An aspartate sits at the rim of a hydrophobic patch on the helices of the target, an Apea-like HEPN domain-containing protein from Enterobacterales. The binder is a 126-residue nanobody, numbered sequentially rather than by an antibody scheme. No design here has been made or tested; all structures and binding effects are computed.

Target: MARVHAIKRSGLHIDIDYVVHKKIALDRAVILRYSTKNPDYHADFVGLSEPEIEREKDLILKENDTTHCLLLLTAIEAIFRLDADQKYCNKKRDPLSRKIKEIYDKTKGEKIKLDDDLINTRMNEDDARLKKDYNDLKTCFKFRHWLAHGRYWHPKRIKNFYFDSILIVIDSILNSTKYNFEV

Starting binder: QVQLQESGGGLVQAGGSLRLSCAASERTSRILSMGWFRQGPGKEREFAAAISTFGSITYYADSVKGRFTISRDNDKNTVYLQMNSLKPDDTAVYYCAASKLLDPINLLEEENVDYWGQGTQVTVSS

Predicted structure:
Amino acid sequence: MARVHAIKRSGLHIDIDYVVHKKIALDRAVILRYSTKNPDYHADFVGLSEPEIEREKDLILKENDTTHCLLLLTAIEAIFRLDADQKYCNKKRDPLSRKIKEIYDKTKGEKIKLDDDLINTRMNEDDARLKKDYNDLKTCFKFRHWLAHGRYWHPKRIKNFYFDSILIVIDSILNSTKYNFEV
Amino acid sequence: QVQLQESGGGLVQAGGSLRLSCAASERTSRILSMGWFRQGPGKEREFAAAISTFGSITYYADSVKGRFTISRDNDKNTVYLQMNSLKPDDTAVYYCAASKLLDPINLLEEENVDYWGQGTQVTVSS
């Protein structure tokens, strides 16, 4: 029997810990290359002034940060969707799970919207102190949408989100939520 | 609003072990790394060890590598410093430190520390 209301898990979703490890490893490699501890420093940067070398480093680190923000937000979306599916399938009776069930019953578990259905539902049922963090997370997903489509337009409210700032929002939600994420 | 409270300091004989703990206030949603600094008698405060909130990534000063181990409680509010093979030169006030920056290597620089604990004395007798 097909599970109409449950996610068929691929086993390929991105792990937050992997994203963190990779981001840090790559940042450290860039920093080392652009330092005088690099044995090829002078050959690698011939003809560049120290300020020019620093600017090049900063640009690469910024693009590394942007790429890993995309990966991180994709991993976070999967966590929200897998949690909602788990709560629905386990027939939990807490207020959040009841609201998730209402959404799944109405939609037959299809076309579940991350923002309107999952994030907003959690925001409304969770500790009111987390309302800002949930709203910030929704803005992060608008930022991801812009990143994922090549940054070709000027979005109305793009913020200077960066990897660590997104993690702070996620950490606040994960550690203060009344409703643990079940993935 | 974040407060760091160290515990576990004391007197120990050379070659002995001691475990320090640092508890952050109930919600540490603004902290992505935590670590330890130490200040020996007549010395400047120096970095000892740090750990990330995510990924359990660690970074150690050369002077403690292999002897000290930093770890976190899974609830993310407490870090530990296990100090083995202690030497008289390890005598210091140990300070818990926390940062909003993820990579624990950033704690090498005191300017990247956002929150400090009060310090706990460790004395290693010969």
């Amino acid at each position: 029997m097909a599970r109409v209301h449950a996610i068929k898990r691929s086993g390929l979703h991105i792990d937050i810990d992997y994203v963190v490890h990779k981001k840090i490893a790559l940042d450290r490699a860039v920093i080392l290359r652009y330092s005088t501890k690099n044995p090829d420093y002078h050959a690698d940067f011939v003809g560049l002034s120290e300020p020019e070398i620093e600017r090049e480093k900063d640009l690469i680190l910024k693009e590394n940060d942007t790429t890993h923000c995309l990966l991180l937000l994709t991993a976070i979306e999967a966590i929200f969707r897998l949690d909602a599916d788990q709560k629905y399938c386990n027939k939990k009776r807490d207020p959040l799970s009841r609201k998730i069930k209402e959404i799944y019953d109405k939609t037959k578990g299809e076309k579940i919207k991350l923002d309107d259905d999952l994030i907003n539902t959690r925001m409304n049922e969770d500790d009111a102190r987390l309302k800002k963090d949930y709203n910030d997370l929704k803005t992060c997903f608008k930022f991801r949408h812009w990143l994922a489509h090549g940054r070709y337009w000027h979005p109305k409210r793009i913020k200077n989100f960066y990897f660590d700032s997104i993690l702070i929002v996620i950490d606040s939600i994960l550690n203060s939520t009344k409703y643990n994420f079940e993935v | 609003q974040v407060q760091l409270q160290e515990s576990g300091g004391g007197l120990v004989q050379a070659g002995g072990s001691l475990r320090l703990s640092c508890a952050a206030s109930e919600r540490t949603s603004r902290i992505l790394s935590m670590g330890w600094f130490r200040q020996g008698p007549g010395k400047e405060r120096e970095f000892a060890a740090a750990i990330s909130t995510f990924g359990s990534i660690t970074y150690y000063a050369d002077s403690v590598k292999g002897r000290f181990t930093i770890s976190r409680d899974n609830d993310k509010n407490t870090v530990y410093l296990q100090m083995n093979s202690l030497k008289p030169d390890d005598t210091a006030v140990y300070y818990c430190a926390a940062s909003k920056l993820l990579d624990p290597i950033n704690l090498l620089e005191e300017e990247n520390v956002d929150y400090w604990g009060q310090g706990t004395q460790v004395t290693v007798s010969s």

Each variant mutates the parent, meaning the best binder so far.

## Variant 1: position 55

In CDR2, the backbone of Gly55 hydrogen-bonds to target Asp17 and His21. Suppose we mutate glycine 55 to leucine. Is the result a poorer binder?

Yes, it is predicted to be poorer. Leu55 rests against target Asp17, Val20 and His21, but the hydrogen bonds disappear and binder Ile57 leaves Val20. The new packing probably fails to repay those losses.

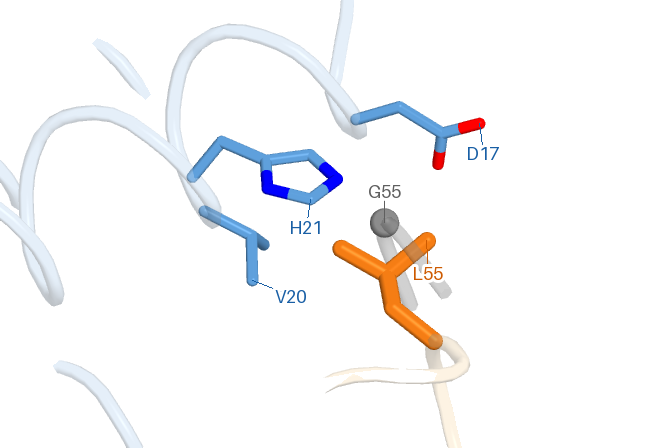
Glycine 55 to leucine beside target Asp17, Val20 and His21, with the old residue gray, the new orange and the target blue. Throughout, dashed lines are the polar contacts of just the one model drawn; the text counts only contacts that most of the models share.

## Variant 2: position 29

Ser29, in CDR1, has no steady target contact. How does binding shift, if at all, with serine 29 to glycine?

Predicted binding hardly shifts, and the parent stays. Gly29 also lacks a steady partner, so there is probably little to lose.

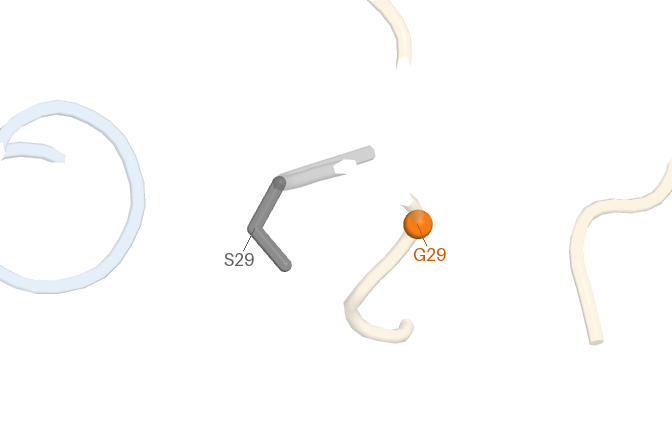
Serine 29 to glycine, with the parent laid onto the variant's pose.

## Variant 3: positions 29, 31 and 32

Binder Leu32 nestles against target Asp164, Leu167 and Ile168, while Ser29 and Ile31 make no lasting contact. With serine 29 to phenylalanine, isoleucine 31 to arginine and leucine 32 to methionine, does the binder lose grip?

Yes, its predicted grip loosens greatly, and no reliable binding arrangement emerges. Flexible methionine may fit the patch less well than leucine, though any of these mutations could contribute.

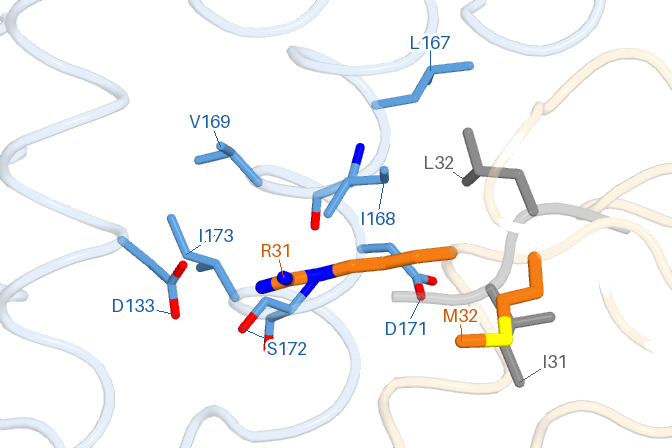
Leucine 32 to methionine and isoleucine 31 to arginine, overlaid on the parent's pose near target Leu167 and Ile168.

## Variant 4: positions 53, 56 and 100

Binder Thr53 grazes target Asp171, Ser56 has no steady partner, and Lys100 in CDR3 brushes target Asp164 and Ile168. Do threonine 53 to arginine, serine 56 to glycine and lysine 100 to arginine improve binding?

No, computed binding stays about the same, and the parent is kept. Arg53 forms a salt bridge with Asp171, while contacts at the other two positions are unchanged. An added salt bridge need not pay, perhaps because both charges must shed water.

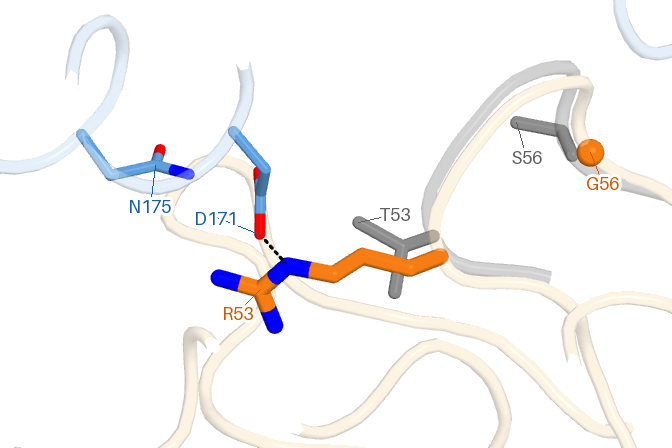
Threonine 53 to arginine and serine 56 to glycine, with target Asp171 and Asn175.

## Variant 5: positions 52, 54 and 55

Binder Phe54 lies against target Val20, Leu167 and Asp171, Gly55 bonds to target Asp17 and His21, and Ser52 lacks steady contact. Do serine 52 to leucine, phenylalanine 54 to arginine and glycine 55 to leucine leave affinity unchanged?

No, predicted affinity increases, and this becomes the parent. Arg54 touches target Ile16 and forms salt bridges with both Asp17 and Asp171. Leu55 meets target Asp17 and Val20, while Leu52 skims Val20 and Ile24. Elsewhere, binder Arg30 pairs with target Asp133 and Lys100 settles onto target Ile168, although binder Ile57 and Leu102 lose some packing. Since Leu55 alone scores worse, charge pairing by Arg54 is a plausible explanation, but it is not isolated here.

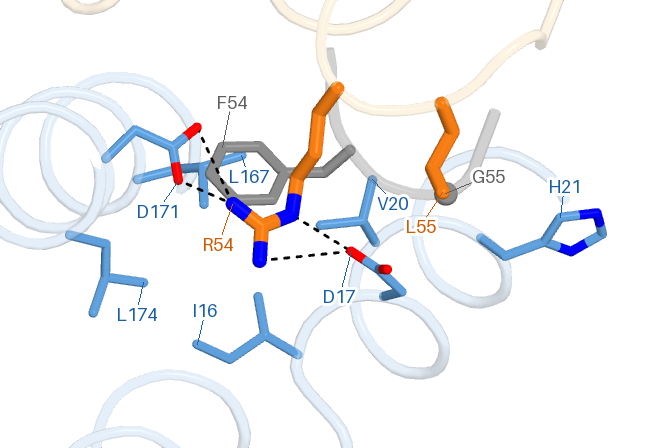
Phenylalanine 54 to arginine and glycine 55 to leucine, with target Ile16, Asp17, Val20 and Asp171.

## Variant 6: positions 32, 55 and 103

Binder Asp103 touches target Ile24 and pairs with Arg28. Leu32 covers the patch around target Leu167, and Leu55 meets target Asp17 and Val20. Do leucine 32 to threonine, leucine 55 to tyrosine and aspartate 103 to tryptophan reduce the hold?

Yes, the modelled hold is much reduced, and the binder cannot be placed reliably. Shrinking a hydrophobic side chain while removing a charge pair may be responsible.

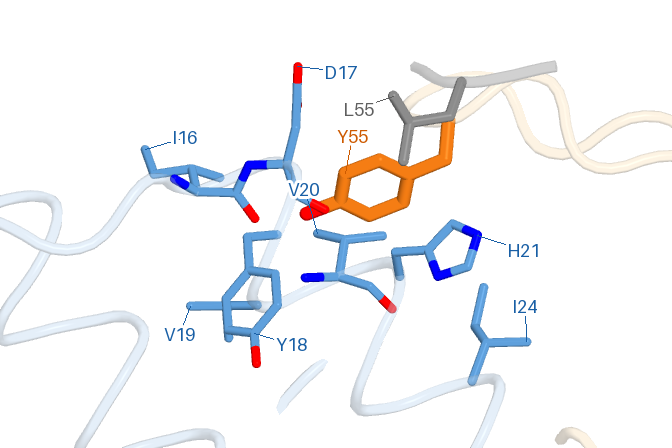
Leucine 55 to tyrosine, overlaid on the parent's pose near target Asp17, Val20 and His21.

## Variant 7: positions 27, 100 and 105

Binder Arg27 hydrogen-bonds to target Ser176, near the like charge of Arg129. Lys100 leans on target Ile168, and Ile105 grazes target Arg28. Suppose we mutate arginine 27 to lysine, lysine 100 to aspartate and isoleucine 105 to arginine. Is the binder poorer?

Yes, it is predicted to be far poorer, with no dependable structure. Repulsion is possible, since Asp100 could approach target Asp164 and Arg105 could face target Arg28.

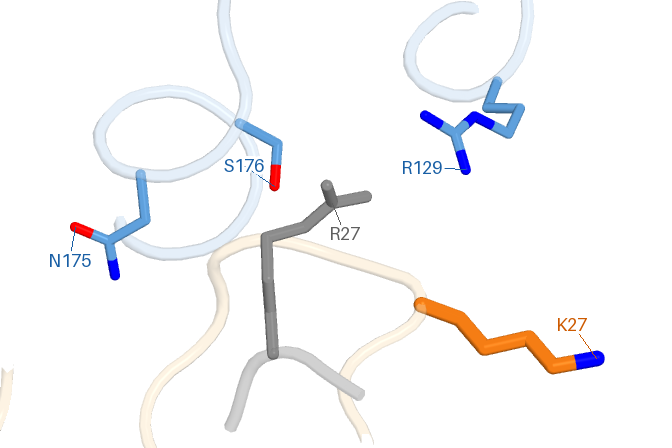
Arginine 27 to lysine, overlaid on the parent's pose near target Arg129 and Ser176.

## Variant 8: positions 29, 32, 52 and 57

Binder Ser29 now touches target Ser172, Leu32 covers its patch, Leu52 skims target Val20 and Ile24, and Ile57 meets target His21. How does binding shift with serine 29 to tyrosine, leucine 32 to tyrosine, leucine 52 to valine and isoleucine 57 to threonine?

Predicted binding shifts sharply downward. The new contacts are uncertain, but two bulky rings in CDR1 may crowd the target helix.

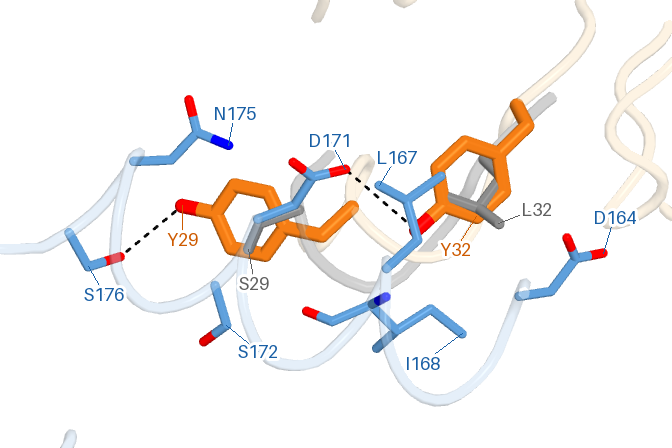
Leucine 32 and serine 29 each to tyrosine, with target Leu167, Ile168 and Ser172.

## Variant 9: positions 54, 55 and 59

Binder Arg54 bridges target Asp17 and Asp171, Leu55 meets target Asp17 and Val20, and Tyr59 has no steady partner. With arginine 54 to lysine, leucine 55 to isoleucine and tyrosine 59 to phenylalanine, does the binder lose grip?

Yes, its expected grip loosens greatly, leaving its placement unresolved. Lysine keeps the charge but may not span two aspartates as arginine's broad guanidinium group can. The other mutations could also matter.

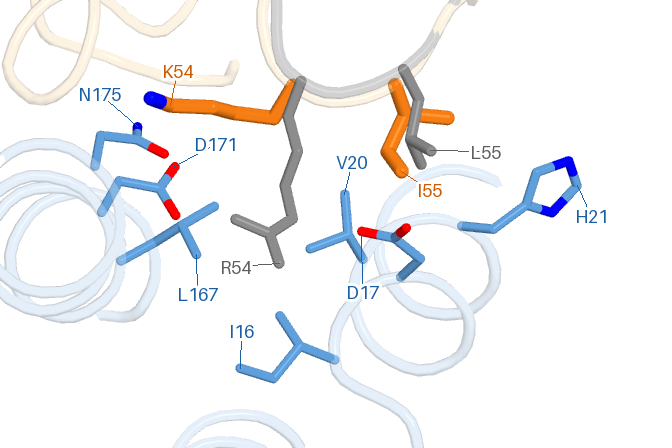
Arginine 54 to lysine and leucine 55 to isoleucine, overlaid on the parent's pose near target Asp17, Val20 and Asp171.

## Variant 10: positions 29, 30, 32 and 57

Binder Ser29, Arg30, Leu32 and Ile57 engage target Ser172, Asp133, the Leu167 patch and His21, respectively. Do serine 29 to arginine, arginine 30 to isoleucine, leucine 32 to arginine and isoleucine 57 to histidine improve binding?

No, computed binding is far worse, with no trustworthy complex. Removing a salt bridge and putting charge on a hydrophobic patch are both likely costs.

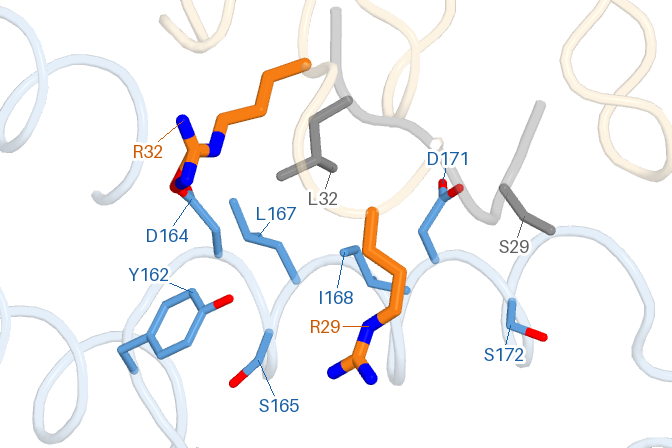
Leucine 32 and serine 29 each to arginine, with target Asp164, Leu167, Ile168 and Ser172.

## Variant 11: positions 32, 54 and 55

Binder Leu32 covers its patch, Arg54 bridges two target aspartates, and Leu55 meets target Asp17 and Val20. Do leucine 32 to arginine, arginine 54 to aspartate and leucine 55 to tyrosine leave affinity intact?

No, predicted affinity drops steeply. Arg32 pairs with target Asp164 and Asp171, and Tyr55 packs broadly and hydrogen-bonds to Asp171. However, Asp54 puts a negative charge beside that same aspartate, and binder Lys100 leaves target Ile168. Repulsion and lost packing probably outweigh the gains.

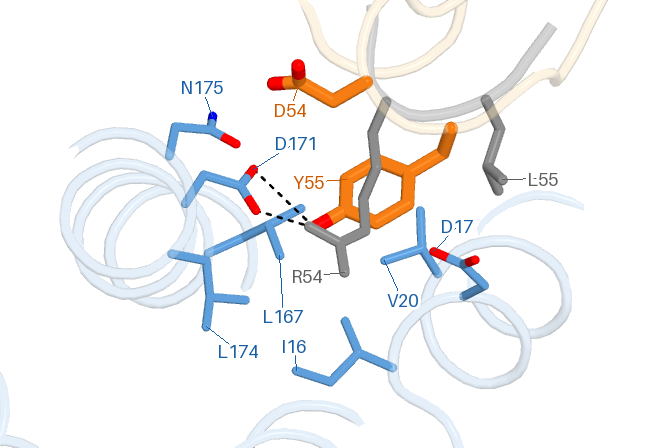
Leucine 55 to tyrosine and arginine 54 to aspartate, with target Asp17, Val20 and Asp171.

## Variant 12: position 54

Binder Arg54 lies against target Ile16 while pairing with Asp17 and Asp171. Does arginine 54 to tyrosine reduce the hold?

Yes, the predicted hold is greatly reduced. Tyr54 contacts target Ile16, Leu167 and Asp171 and hydrogen-bonds to Asp17, but forms no salt bridges. CDR1 also loses contacts with target Ser172, Asp133 and Leu167. This single mutation suggests that the acidic pair prefers arginine to a neutral ring.

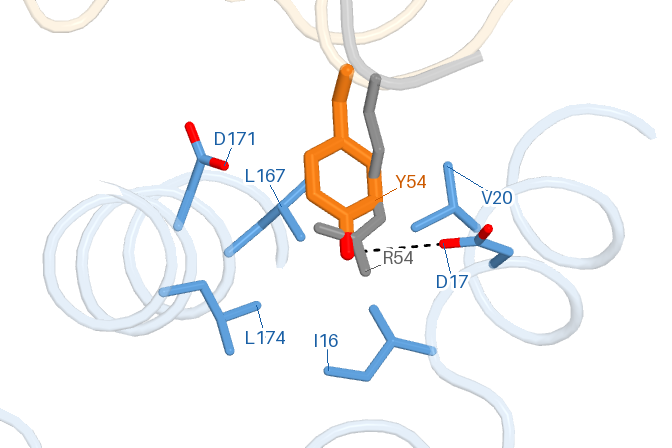
Arginine 54 to tyrosine, with target Ile16, Asp17, Leu167 and Asp171.

## Variant 13: position 31

Binder Ile31 makes no lasting target contact. How does binding shift, if at all, with isoleucine 31 to threonine?

Predicted binding shifts upward, making this the parent. Thr31 has no steady partner either, and binder Ser29 and Ile57 lose touch with target Ser172 and His21. The contacts do not explain the gain.

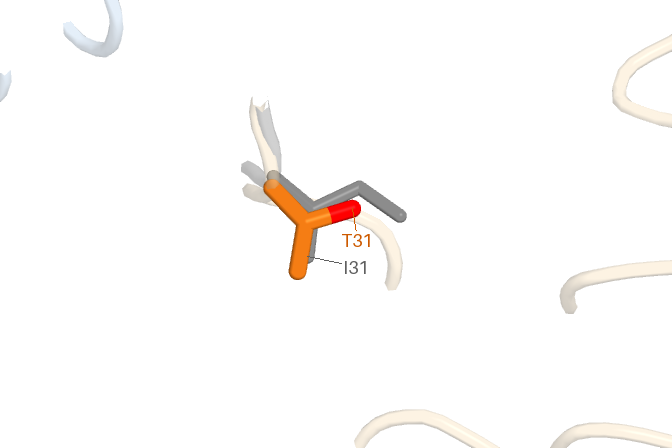
Isoleucine 31 to threonine in close-up.

## Variant 14: positions 55, 56, 108 and 109

Of these binder positions, only Leu55 steadily touches the target, at Asp17 and Val20. With leucine 55 to valine, serine 56 to glycine, leucine 108 to serine and glutamate 109 to aspartate, does the binder lose grip?

No, its modelled grip tightens, and all four mutations carry forward. Val55 keeps both contacts and adds target His21, binder Ile57 returns to His21, and Ile105 settles against target Arg28. Compact valine may seat the loop better, although the credit cannot be assigned to one mutation.

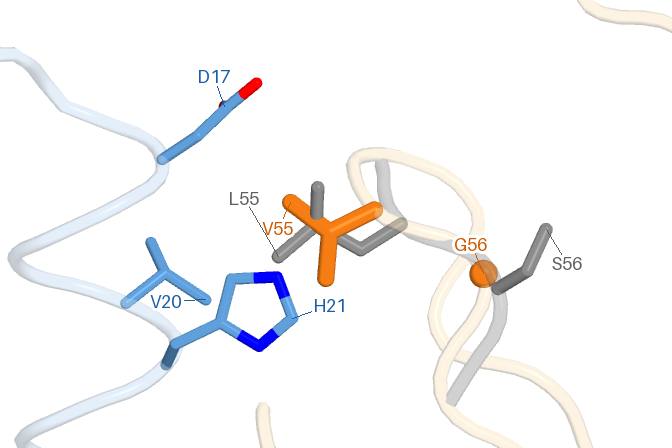
Leucine 55 to valine and serine 56 to glycine, with target Asp17, Val20 and His21.

## Variant 15: positions 30, 54 and 103

Binder Arg30 pairs with target Asp133, Arg54 with target Asp17 and Asp171, and Asp103 with target Arg28. Do arginine 30 to lysine, arginine 54 to lysine and aspartate 103 to isoleucine improve binding?

No, predicted binding is far worse, and no convincing arrangement appears. Isoleucine cannot form a salt bridge, and the lysines may reproduce the others poorly.

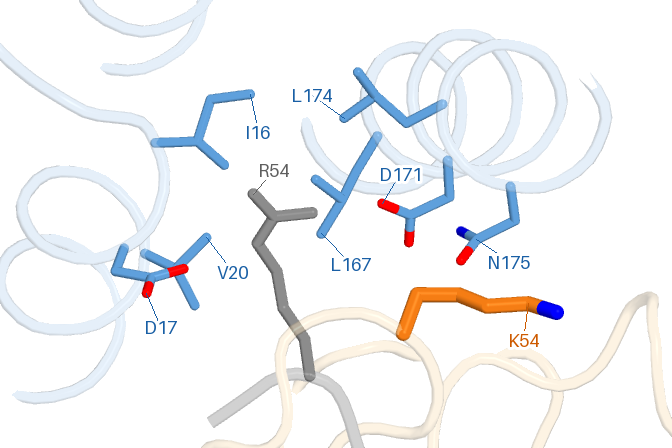
Arginine 54 to lysine, overlaid on the parent's pose near target Asp17 and Asp171.

## What the target wants

Variant 14 is the best design overall and is predicted to bind far better than the start. It carries Thr31, Leu52, Arg54, Val55, Gly56, Ser108 and Asp109.

Final binder: QVQLQESGGGLVQAGGSLRLSCAASERTSRTLSMGWFRQGPGKEREFAAAILTRVGITYYADSVKGRFTISRDNDKNTVYLQMNSLKPDDTAVYYCAASKLLDPINLSDEENVDYWGQGTQVTVSS

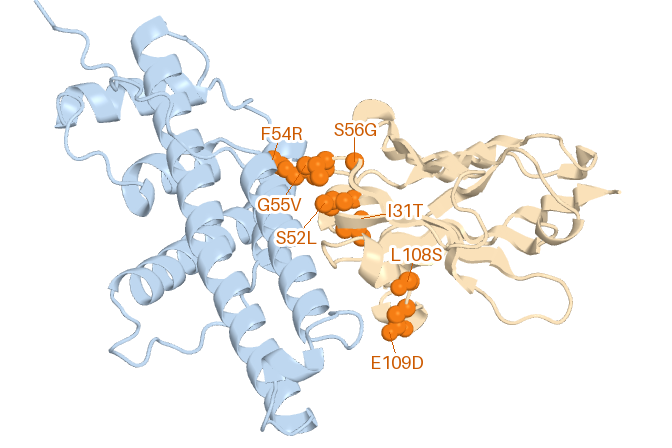
The final complex, with the target pale blue, the binder pale orange and side chains that differ from the start as orange spheres.

The predictions favor a hydrophobic center ringed by matched charges. In the confidently modelled final interface, binder Leu32 covers target Leu167 and Ile168. Binder Leu102, never mutated, contacts target Val20, Ile24 and Phe163, with a backbone hydrogen bond to Asp164. Binder Val55 and Ile57 supply aliphatic packing around target His21.

At the rim, the best-supported preference is arginine at binder position 54, between target Asp17 and Asp171. The favored designs also pair binder Arg30 with target Asp133, and binder Asp103 with target Arg28.

The predictions argue against replacing binder Arg54 with tyrosine. Variants that put lysine or aspartate there, or replace binder Arg30, Leu32 or Asp103, also fare far worse, though always alongside other mutations. Avoid bringing like charges together, and do not expect an extra salt bridge to guarantee a gain.